Client: The target is a flavodoxin-like domain-containing protein from Leifsonia, possibly just one domain of it. Its site spans helices, strands and adjoining loops, and the binder is a nanobody.

Target sequence: MRKVIYAGTAFYTGDRISAAILEYASALARQGMSETAFVPARTVTGEFGDVEVLLGPASQLVSEPSDKDWDDIVDDEFAQHLEQSSAKLAPMRPGFLPENQATSQWDDF

Starting nanobody: QVQLVESGGGLVQVGGSLRLSCVVSGSTFGGRRIGWYRQAPGKRREMVADIWGFLFDKYAGSVKGRFTISRDNAKKTSYLQMNNVKPEDTGVYYCRLAGAESYWGQGTQVTVSS

Backbone model:
């Protein structure tokens, strides 16, 4: 269970889910893209549901250990989809990559 | 109260086209995961097409290039455009609003006749 802080608001989600969200937000930001995600989560009062989160360059997400004694939230279908989507946005270099400008970290997203 | 209502099913000839609709009420819609599933008699329910709102759609291999999933956020409606239908496309088609909890429609029958 992780506590995720966004824009001064906290929600609680699973270990794998939180990792997948941060990875996807990073992948979107590097491409200059944004997307809304509905994240399986608990509010600070423990209510389970979807939290709508904007992911992308403006996302300032912090994931920290939960301060709640709650069971982990598991949604492998959601986490796997985000993990796969992050991989599709990341440049996958073949064995030859020197020609592309993928190593330039100052390219706009 | 989240409700999903499918419509547009019916009889269609092989090679023909049909458009299914799923109207969602009682929930936010834009950016949510919505998908279409089907179940033929004696078979398991299978994914047909899925929109995640994460820039990527998924299709079952058997329908790729023939079916198109879309949505109209203003109408809270998902569409499944079925083109070049085959006999194996016969079944009950369900829409699903997925998330922390999944919600299903009642299904609409599609029958492909030769």
């Amino acid at each position: 269970m992780r506590k995720v802080i966004y824009a001064g608001t906290a929600f609680y989600t699973g270990d794998r889910i939180s990792a997948a969200i941060l990875e996807y937000a990073s992948a979107l930001a590097r491409q200059g893209m944004s997307e809304t995600a509905f994240v399986p989560a608990r509010t600070v009062t423990g209510e389970f549901g979807d939290v709508e989160v904007l992911l992308g360059p403006a996302s300032q997400l912090v994931s920290e250990p939960s301060d709640k004694d709650w069971d982990d939230i598991v949604d492998d279908e959601f986490a796997q989809h985000l993990e796969q989507s992050s991989a599709k946005l990341a440049p996958m270099r073949p064995g030859f990559l020197p020609e592309n400008q993928a190593t330039s970290q100052w390219d706009d997203f | 109260q989240v409700q999903l209502v499918e419509s547009g099913g019916g009889l269609v000839q092989v090679g023909g086209s049909l458009r299914l609709s799923c109207v969602v009420s009682g929930s936010t819609f834009g950016g949510r995961r919505i998908g279409w599933y089907r179940q033929a008699p004696g078979k398991r329910r299978e994914m047909v097409a899925d929109i995640w709102g994460f820039l990527f759609d998924k299709y079952a291999g058997s329908v790729k290039g023939r079916f198109t999933i879309s949505r109209d956020n203003a109408k809270k409606t998902s569409y499944l455009q079925m083109n070049n239908v085959k006999p194996e496309d016969t079944g009950v088609y369900y829409c699903r609003l997925a998330g922390a909890e999944s919600y299903w429609g009642q299904g609409t029958q599609v029958t492909v006749s030769s």

Consultant: Numbering runs sequentially along each chain, without an antibody scheme. Every structure, and every gain, loss or lack of change, is computed rather than measured.

Client: The first step takes binder Asp57 to Thr. This CDR2 aspartate has no steady partner on the target.

Consultant: Predicted affinity decreases, so the starting design remains the running best. The variant cannot be placed reliably, and the contacts do not explain why.

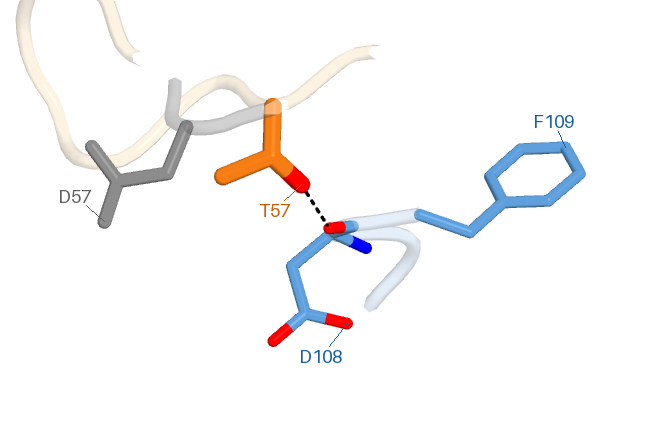
Asp57 to Thr near target Asp108 and Phe109, with the old side chain gray, the new one orange and target residues blue. Throughout, dashed lines are the polar contacts of just the one model drawn; only those that persist from model to model count as bonds in the text.

Client: What about binder Phe56 to Ser with Glu101 to Arg? Phe56, in CDR2, rests against target Ser85, Lys88 and Leu89, while Glu101, in CDR3, makes no lasting contact.

Consultant: The pair is predicted to be strongly beneficial and becomes the running best. The nanobody shifts, Ser56 hydrogen-bonds to target His81 and Gln84, and Arg101 grazes target Asp50. Binder Gly31 gains a backbone hydrogen bond with target Phe38, and binder Arg33 a salt bridge to target Asp75. These polar links may explain the gain, but neither mutation can take sole credit.

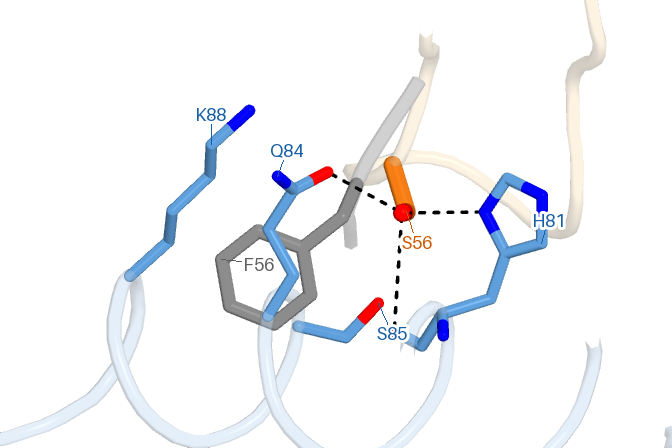
Phe56 to Ser, with the old binder laid onto the new pose, beside target His81, Gln84, Ser85 and Lys88.

Client: Next come binder Asp50 to Glu and Phe54 to Arg, both in CDR2. Asp50 hydrogen-bonds to target His81 and sits near the like-charged Glu77. Phe54 lies against target Glu35 and bonds to it through the backbone.

Consultant: Predicted affinity decreases sharply. Glu50 loses His81 but stays near Glu77, and Arg54 trades Glu35 for target Met33. Losing hydrogen bonds while keeping the repulsion probably hurts, though either mutation could be responsible.

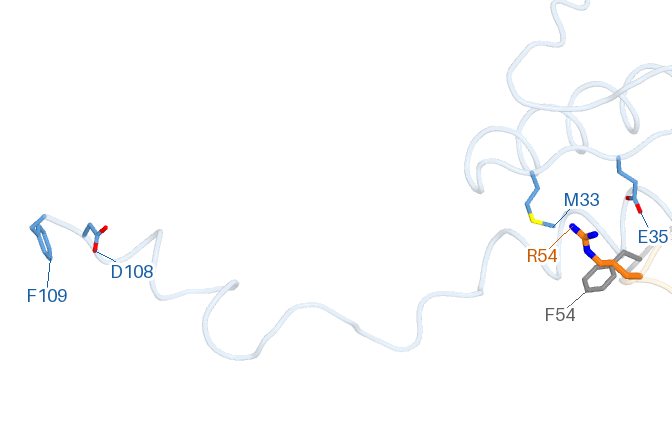
Phe54 to Arg with target Met33, Glu35, Asp108 and Phe109.

Client: And binder Ser56 to Ala? The serine bonds to target His81 and Gln84.

Consultant: That is predicted to be very damaging, and no dependable pose emerges. Alanine lacks only the hydroxyl, which suggests that hydrogen bonding to this helix matters beyond small size.

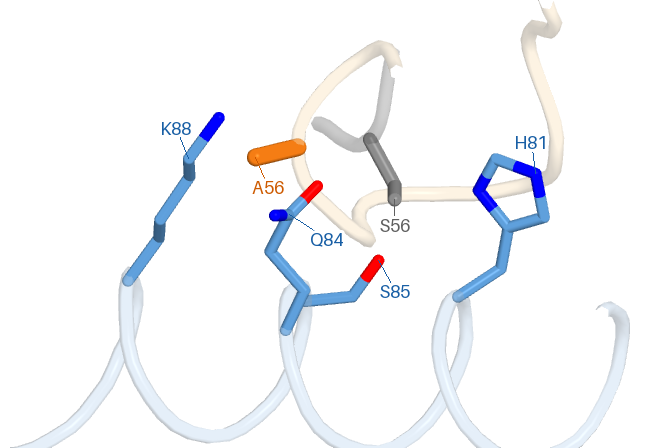
Ser56 to Ala, laid onto the earlier design's pose, with target His81, Gln84, Ser85 and Lys88.

Client: How does binder Leu55 to Tyr fare? This CDR2 leucine nestles against target Ser85 and Leu89, with a backbone hydrogen bond to Lys88.

Consultant: It is predicted to be highly deleterious. The variant's placement is uncertain, but a larger, rigid ring may not fit where leucine does.

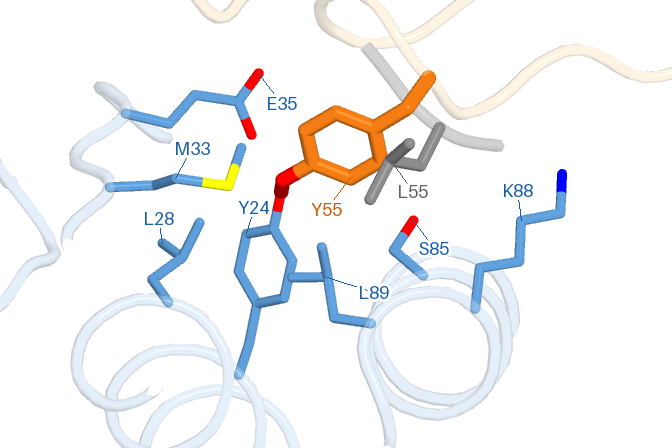
Leu55 to Tyr among target residues including Tyr24, Ser85, Lys88 and Leu89.

Client: In CDR1, take binder Gly31 to Arg. The glycine pairs backbone to backbone with target Phe38.

Consultant: Predicted affinity decreases greatly. Arg31 reaches target Thr36 and Glu52, but the pose moves and the Phe38 bond goes, as do bonds to target Asp75 and His81. The long side chain seems to win its contacts by displacing others.

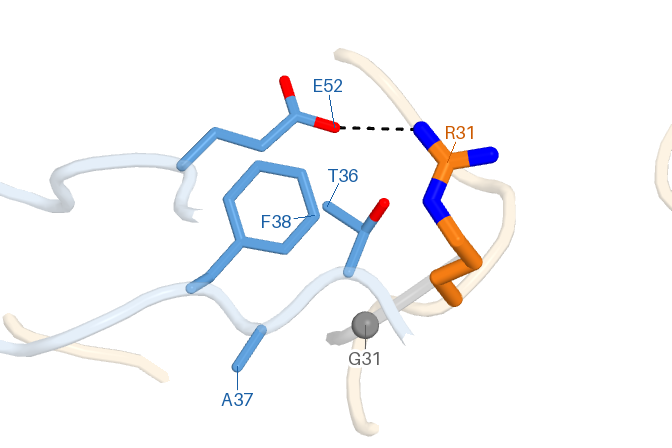
Gly31 to Arg with target Thr36, Ala37, Phe38 and Glu52.

Client: What of binder Phe54 to Ile plus Arg101 to Lys? Phe54 contacts target Glu35, and Arg101 only brushes target Asp50.

Consultant: Together they are predicted to be very harmful. Ile54 keeps the Glu35 backbone bond and adds target Met33, while Lys101 stays peripheral. However, binder Arg33 and Asp50 lose interactions with target His81, so the cost may be indirect, and it cannot be assigned to one mutation.

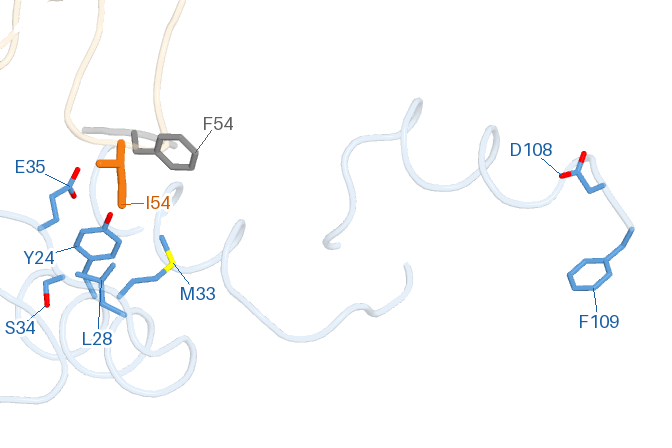
Phe54 to Ile with target residues including Tyr24, Met33, Ser34 and Glu35.

Client: The next step is binder Arg33 to Ile, in CDR1. The arginine forms salt bridges with target Asp75 and Glu77 and lies against Glu77, Phe78 and His81.

Consultant: Predicted affinity increases, making this the running best. Ile33 gives up the bridges but keeps that packing. Binder Thr28 now meets target Phe38, and binder Asp57 pairs with target Lys88. A compact hydrophobic side chain plausibly suits this partly aromatic patch better.

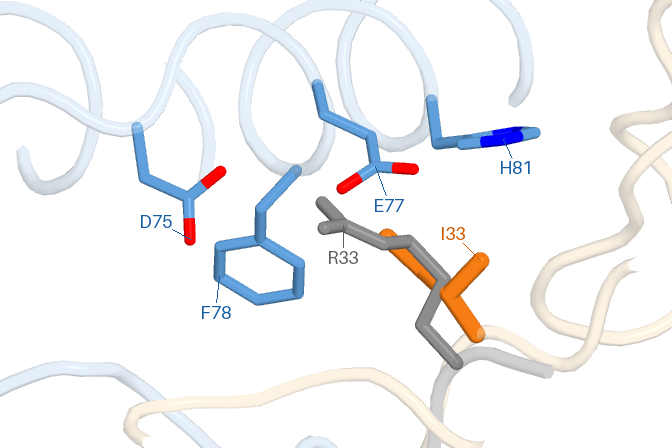
Arg33 to Ile with target Asp75, Glu77, Phe78 and His81.

Client: Then binder Ala98 to Lys, in CDR3? The alanine scarcely reaches target Glu77.

Consultant: This is predicted to be advantageous and is carried forward. Lys98 lies along Glu77 and forms a salt bridge with target Asp75, probably supplying positive charge that this acidic patch lost with binder Arg33.

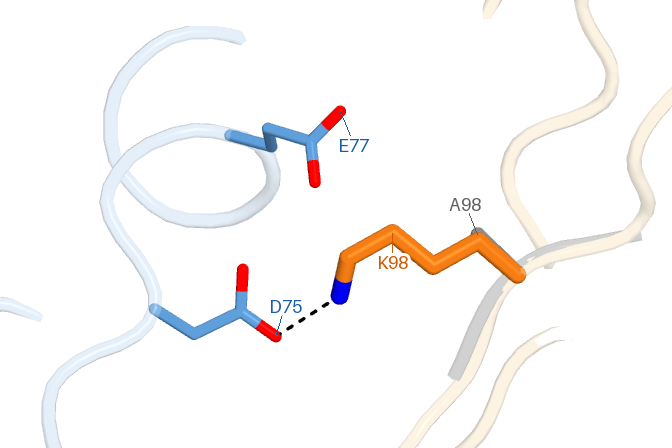
Ala98 to Lys with target Asp75 and Glu77.

Client: Nearby, binder Arg96 has a salt bridge to target Glu77. What does Arg96 to Lys do?

Consultant: It is predicted to be harmful, so arginine stays. Lys96 hardly contacts Glu77, although binder Lys98 picks up a bridge to it. Arginine's reach and broad charged tip apparently matter.

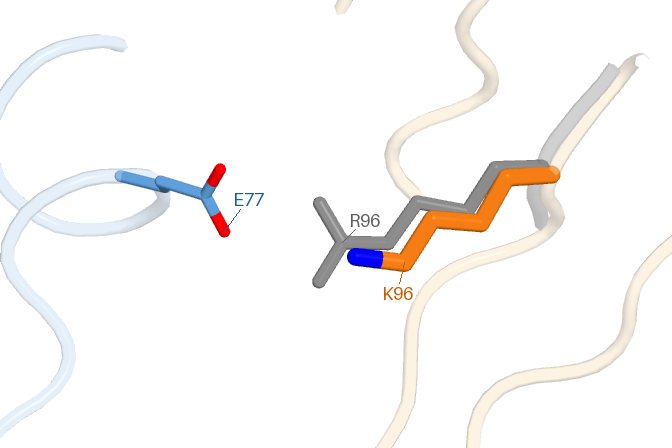
Arg96 to Lys with target Glu77.

Client: And binder Gly99 to Ala? This CDR3 glycine skims target Asp50 and Asp75.

Consultant: The mutation is predicted to be neutral and is not kept. Ala99 adds only glancing contact with target Phe38 and Pro40, probably too little to matter.

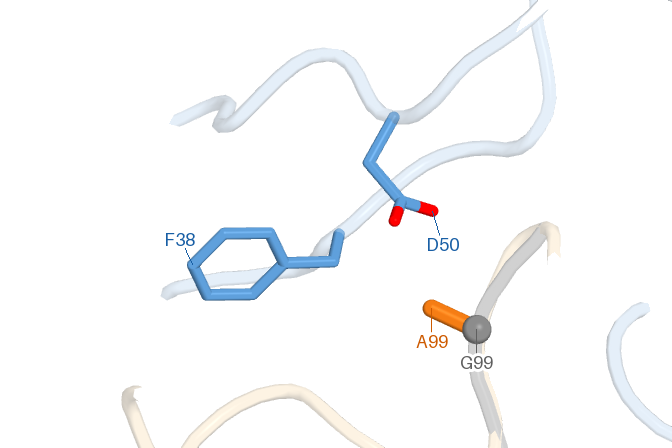
Gly99 to Ala with target Phe38 and Asp50.

Client: Consider binder Gly30 to Arg in CDR1 with Ile51 to Arg in CDR2. The originals lightly touch target Phe38 and His81, respectively.

Consultant: The pair is predicted to be tolerated, leaving the running best unchanged. Both arginines make only faint contact, which may be why they fit. The bridge from binder Asp57 to target Lys88 disappears without evident net cost.

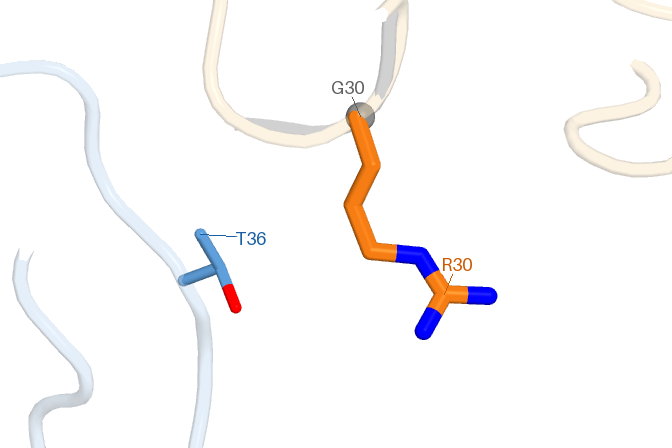
Gly30 to Arg with target Thr36.

Client: What about binder Lys58 to Gln, in CDR2? The lysine hydrogen-bonds to target Gln80 and leans on His81.

Consultant: Predicted affinity holds steady, and lysine is retained. Gln58 bonds to His81 instead and also touches target Gln84, seemingly an even exchange.

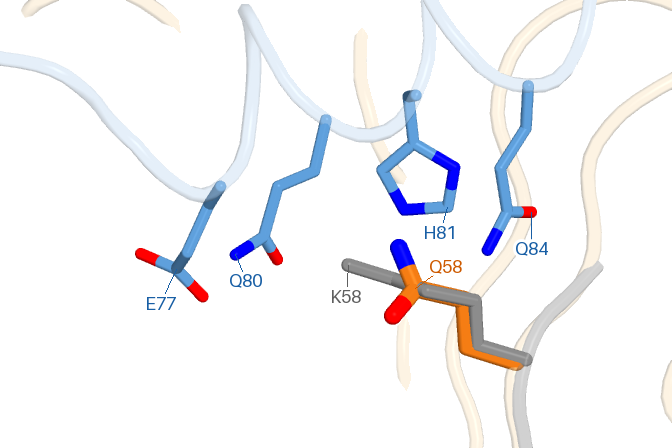
Lys58 to Gln with target Glu77, Gln80, His81 and Gln84.

Client: Binder Gly31 still has its backbone bond to target Phe38. How about Gly31 to Asn?

Consultant: It is predicted to be harmless, though it is not adopted. The Phe38 bond is lost, but Asn31 hydrogen-bonds to target Glu35 and the Thr36 backbone. Unlike arginine, it appears to compensate without moving the nanobody.

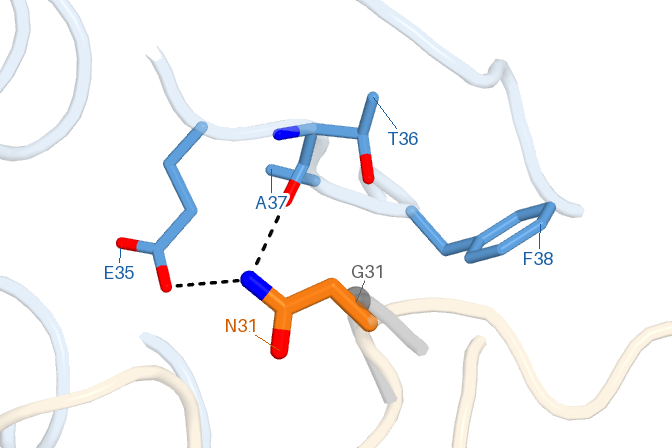
Gly31 to Asn with target Glu35, Thr36, Ala37 and Phe38.

Client: And binder Gly53 to Ala? This CDR2 glycine just grazes target Glu35.

Consultant: Here predicted affinity decreases steeply. Ala53 makes only marginal contacts, while binder Trp52 and Phe54 lose interactions with Glu35 and binder Leu55 leaves target Ser85. The loop may need glycine's flexibility or tiny size.

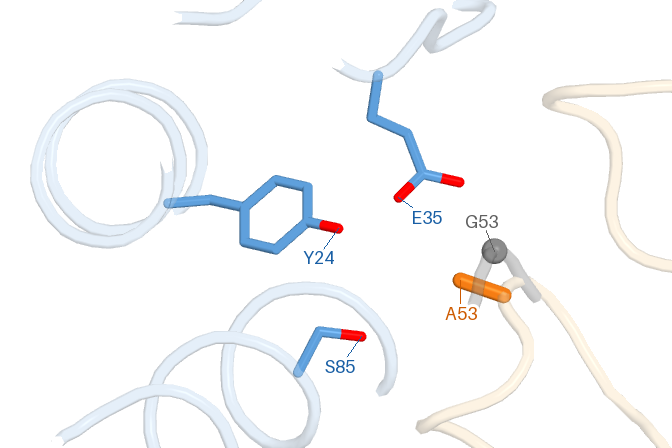
Gly53 to Ala with target Tyr24, Glu35 and Ser85.

Client: Another step combines binder Phe54 to Leu and Lys98 to Gly. Phe54 touches target Met33 and Glu35, and Lys98 bridges to target Asp75.

Consultant: The combination is predicted to be deleterious. Leu54 keeps only a trace of contact with Glu35, and Gly98 has no steady partner. Either loss could account for the result.

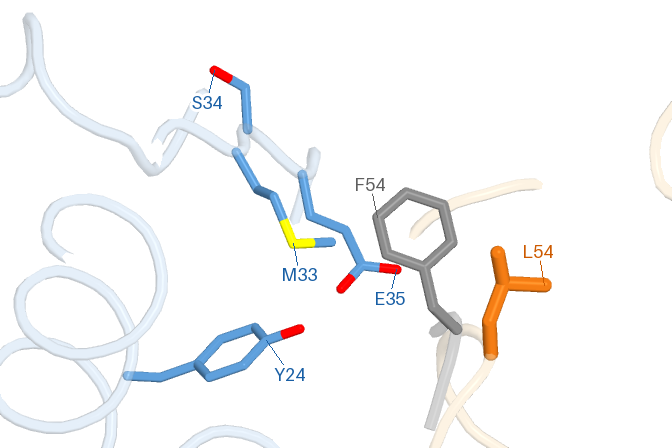
Phe54 to Leu with target Tyr24, Met33, Ser34 and Glu35.

Client: What happens with binder Arg32 to Lys, in CDR1? The arginine rests on target Phe38 and forms a salt bridge with target Asp50.

Consultant: That is predicted to be helpful and joins the running best. Lys32 has the same contacts, so they do not explain the gain.

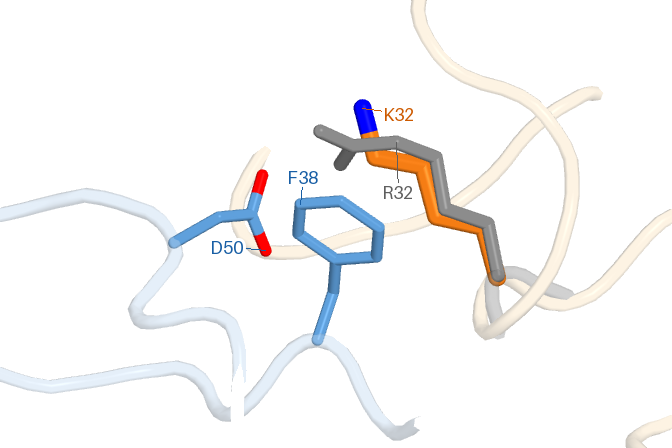
Arg32 to Lys with target Phe38 and Asp50.

Client: And binder Lys98 to Asn? The lysine pairs with target Asp75 and lies along Glu77.

Consultant: It is predicted to be severely damaging. Asn98 hydrogen-bonds to Glu77 but loses the salt bridge. As with alanine, a short neutral side chain seems a poorer match for this acidic patch.

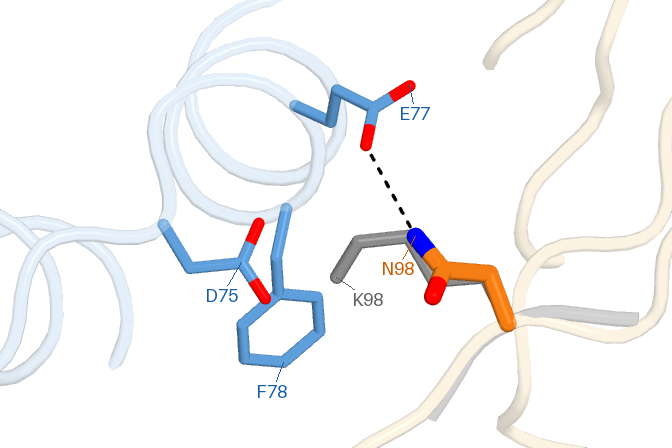
Lys98 to Asn with target Asp75, Glu77 and Phe78.

Client: Which design is best overall?

Consultant: The one carrying Arg32 to Lys, Arg33 to Ile, Phe56 to Ser, Ala98 to Lys and Glu101 to Arg. Its predicted affinity is far above the start's, and its interface is modelled with confidence.

Final nanobody: QVQLVESGGGLVQVGGSLRLSCVVSGSTFGGKIIGWYRQAPGKRREMVADIWGFLSDKYAGSVKGRFTISRDNAKKTSYLQMNNVKPEDTGVYYCRLKGARSYWGQGTQVTVSS

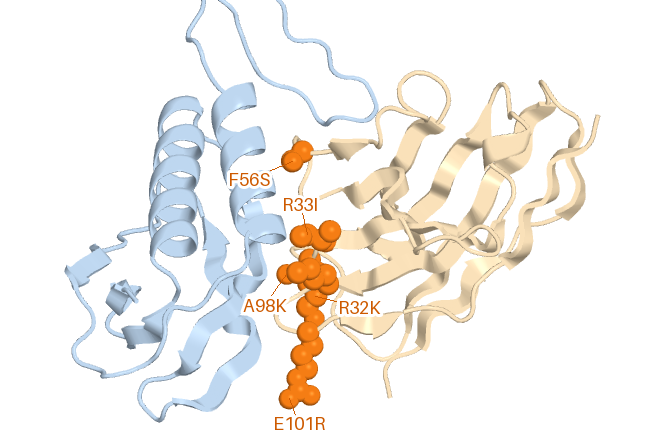
The whole final complex, with the target pale blue, the binder pale orange and side chains that differ from the start as orange spheres.

Client: So what does this target want from a binder?

Consultant: Along the target's helices, the predictions favor hydrophobic packing from binder Ile33 and Leu55, with a small hydrogen-bonding Ser56 facing target His81 and Gln84. Binder Trp52 also packs broadly there, though no mutation tests it. For target Asp75 and Glu77, they favor long positive side chains, binder Lys98 and Arg96. Along the strands, they favor binder Lys32 against target Phe38 and Asp50. Keeping binder Phe54 at target Glu35 also looks preferable, although its replacements all come paired with other mutations.

The predictions leave some freedom at binder positions 30, 51, 58 and 99. They disfavor enlarging Gly53 or Leu55, putting arginine at 31, removing the Ser56 hydroxyl or the Lys98 charge, and, at least in the starting design, threonine at 57.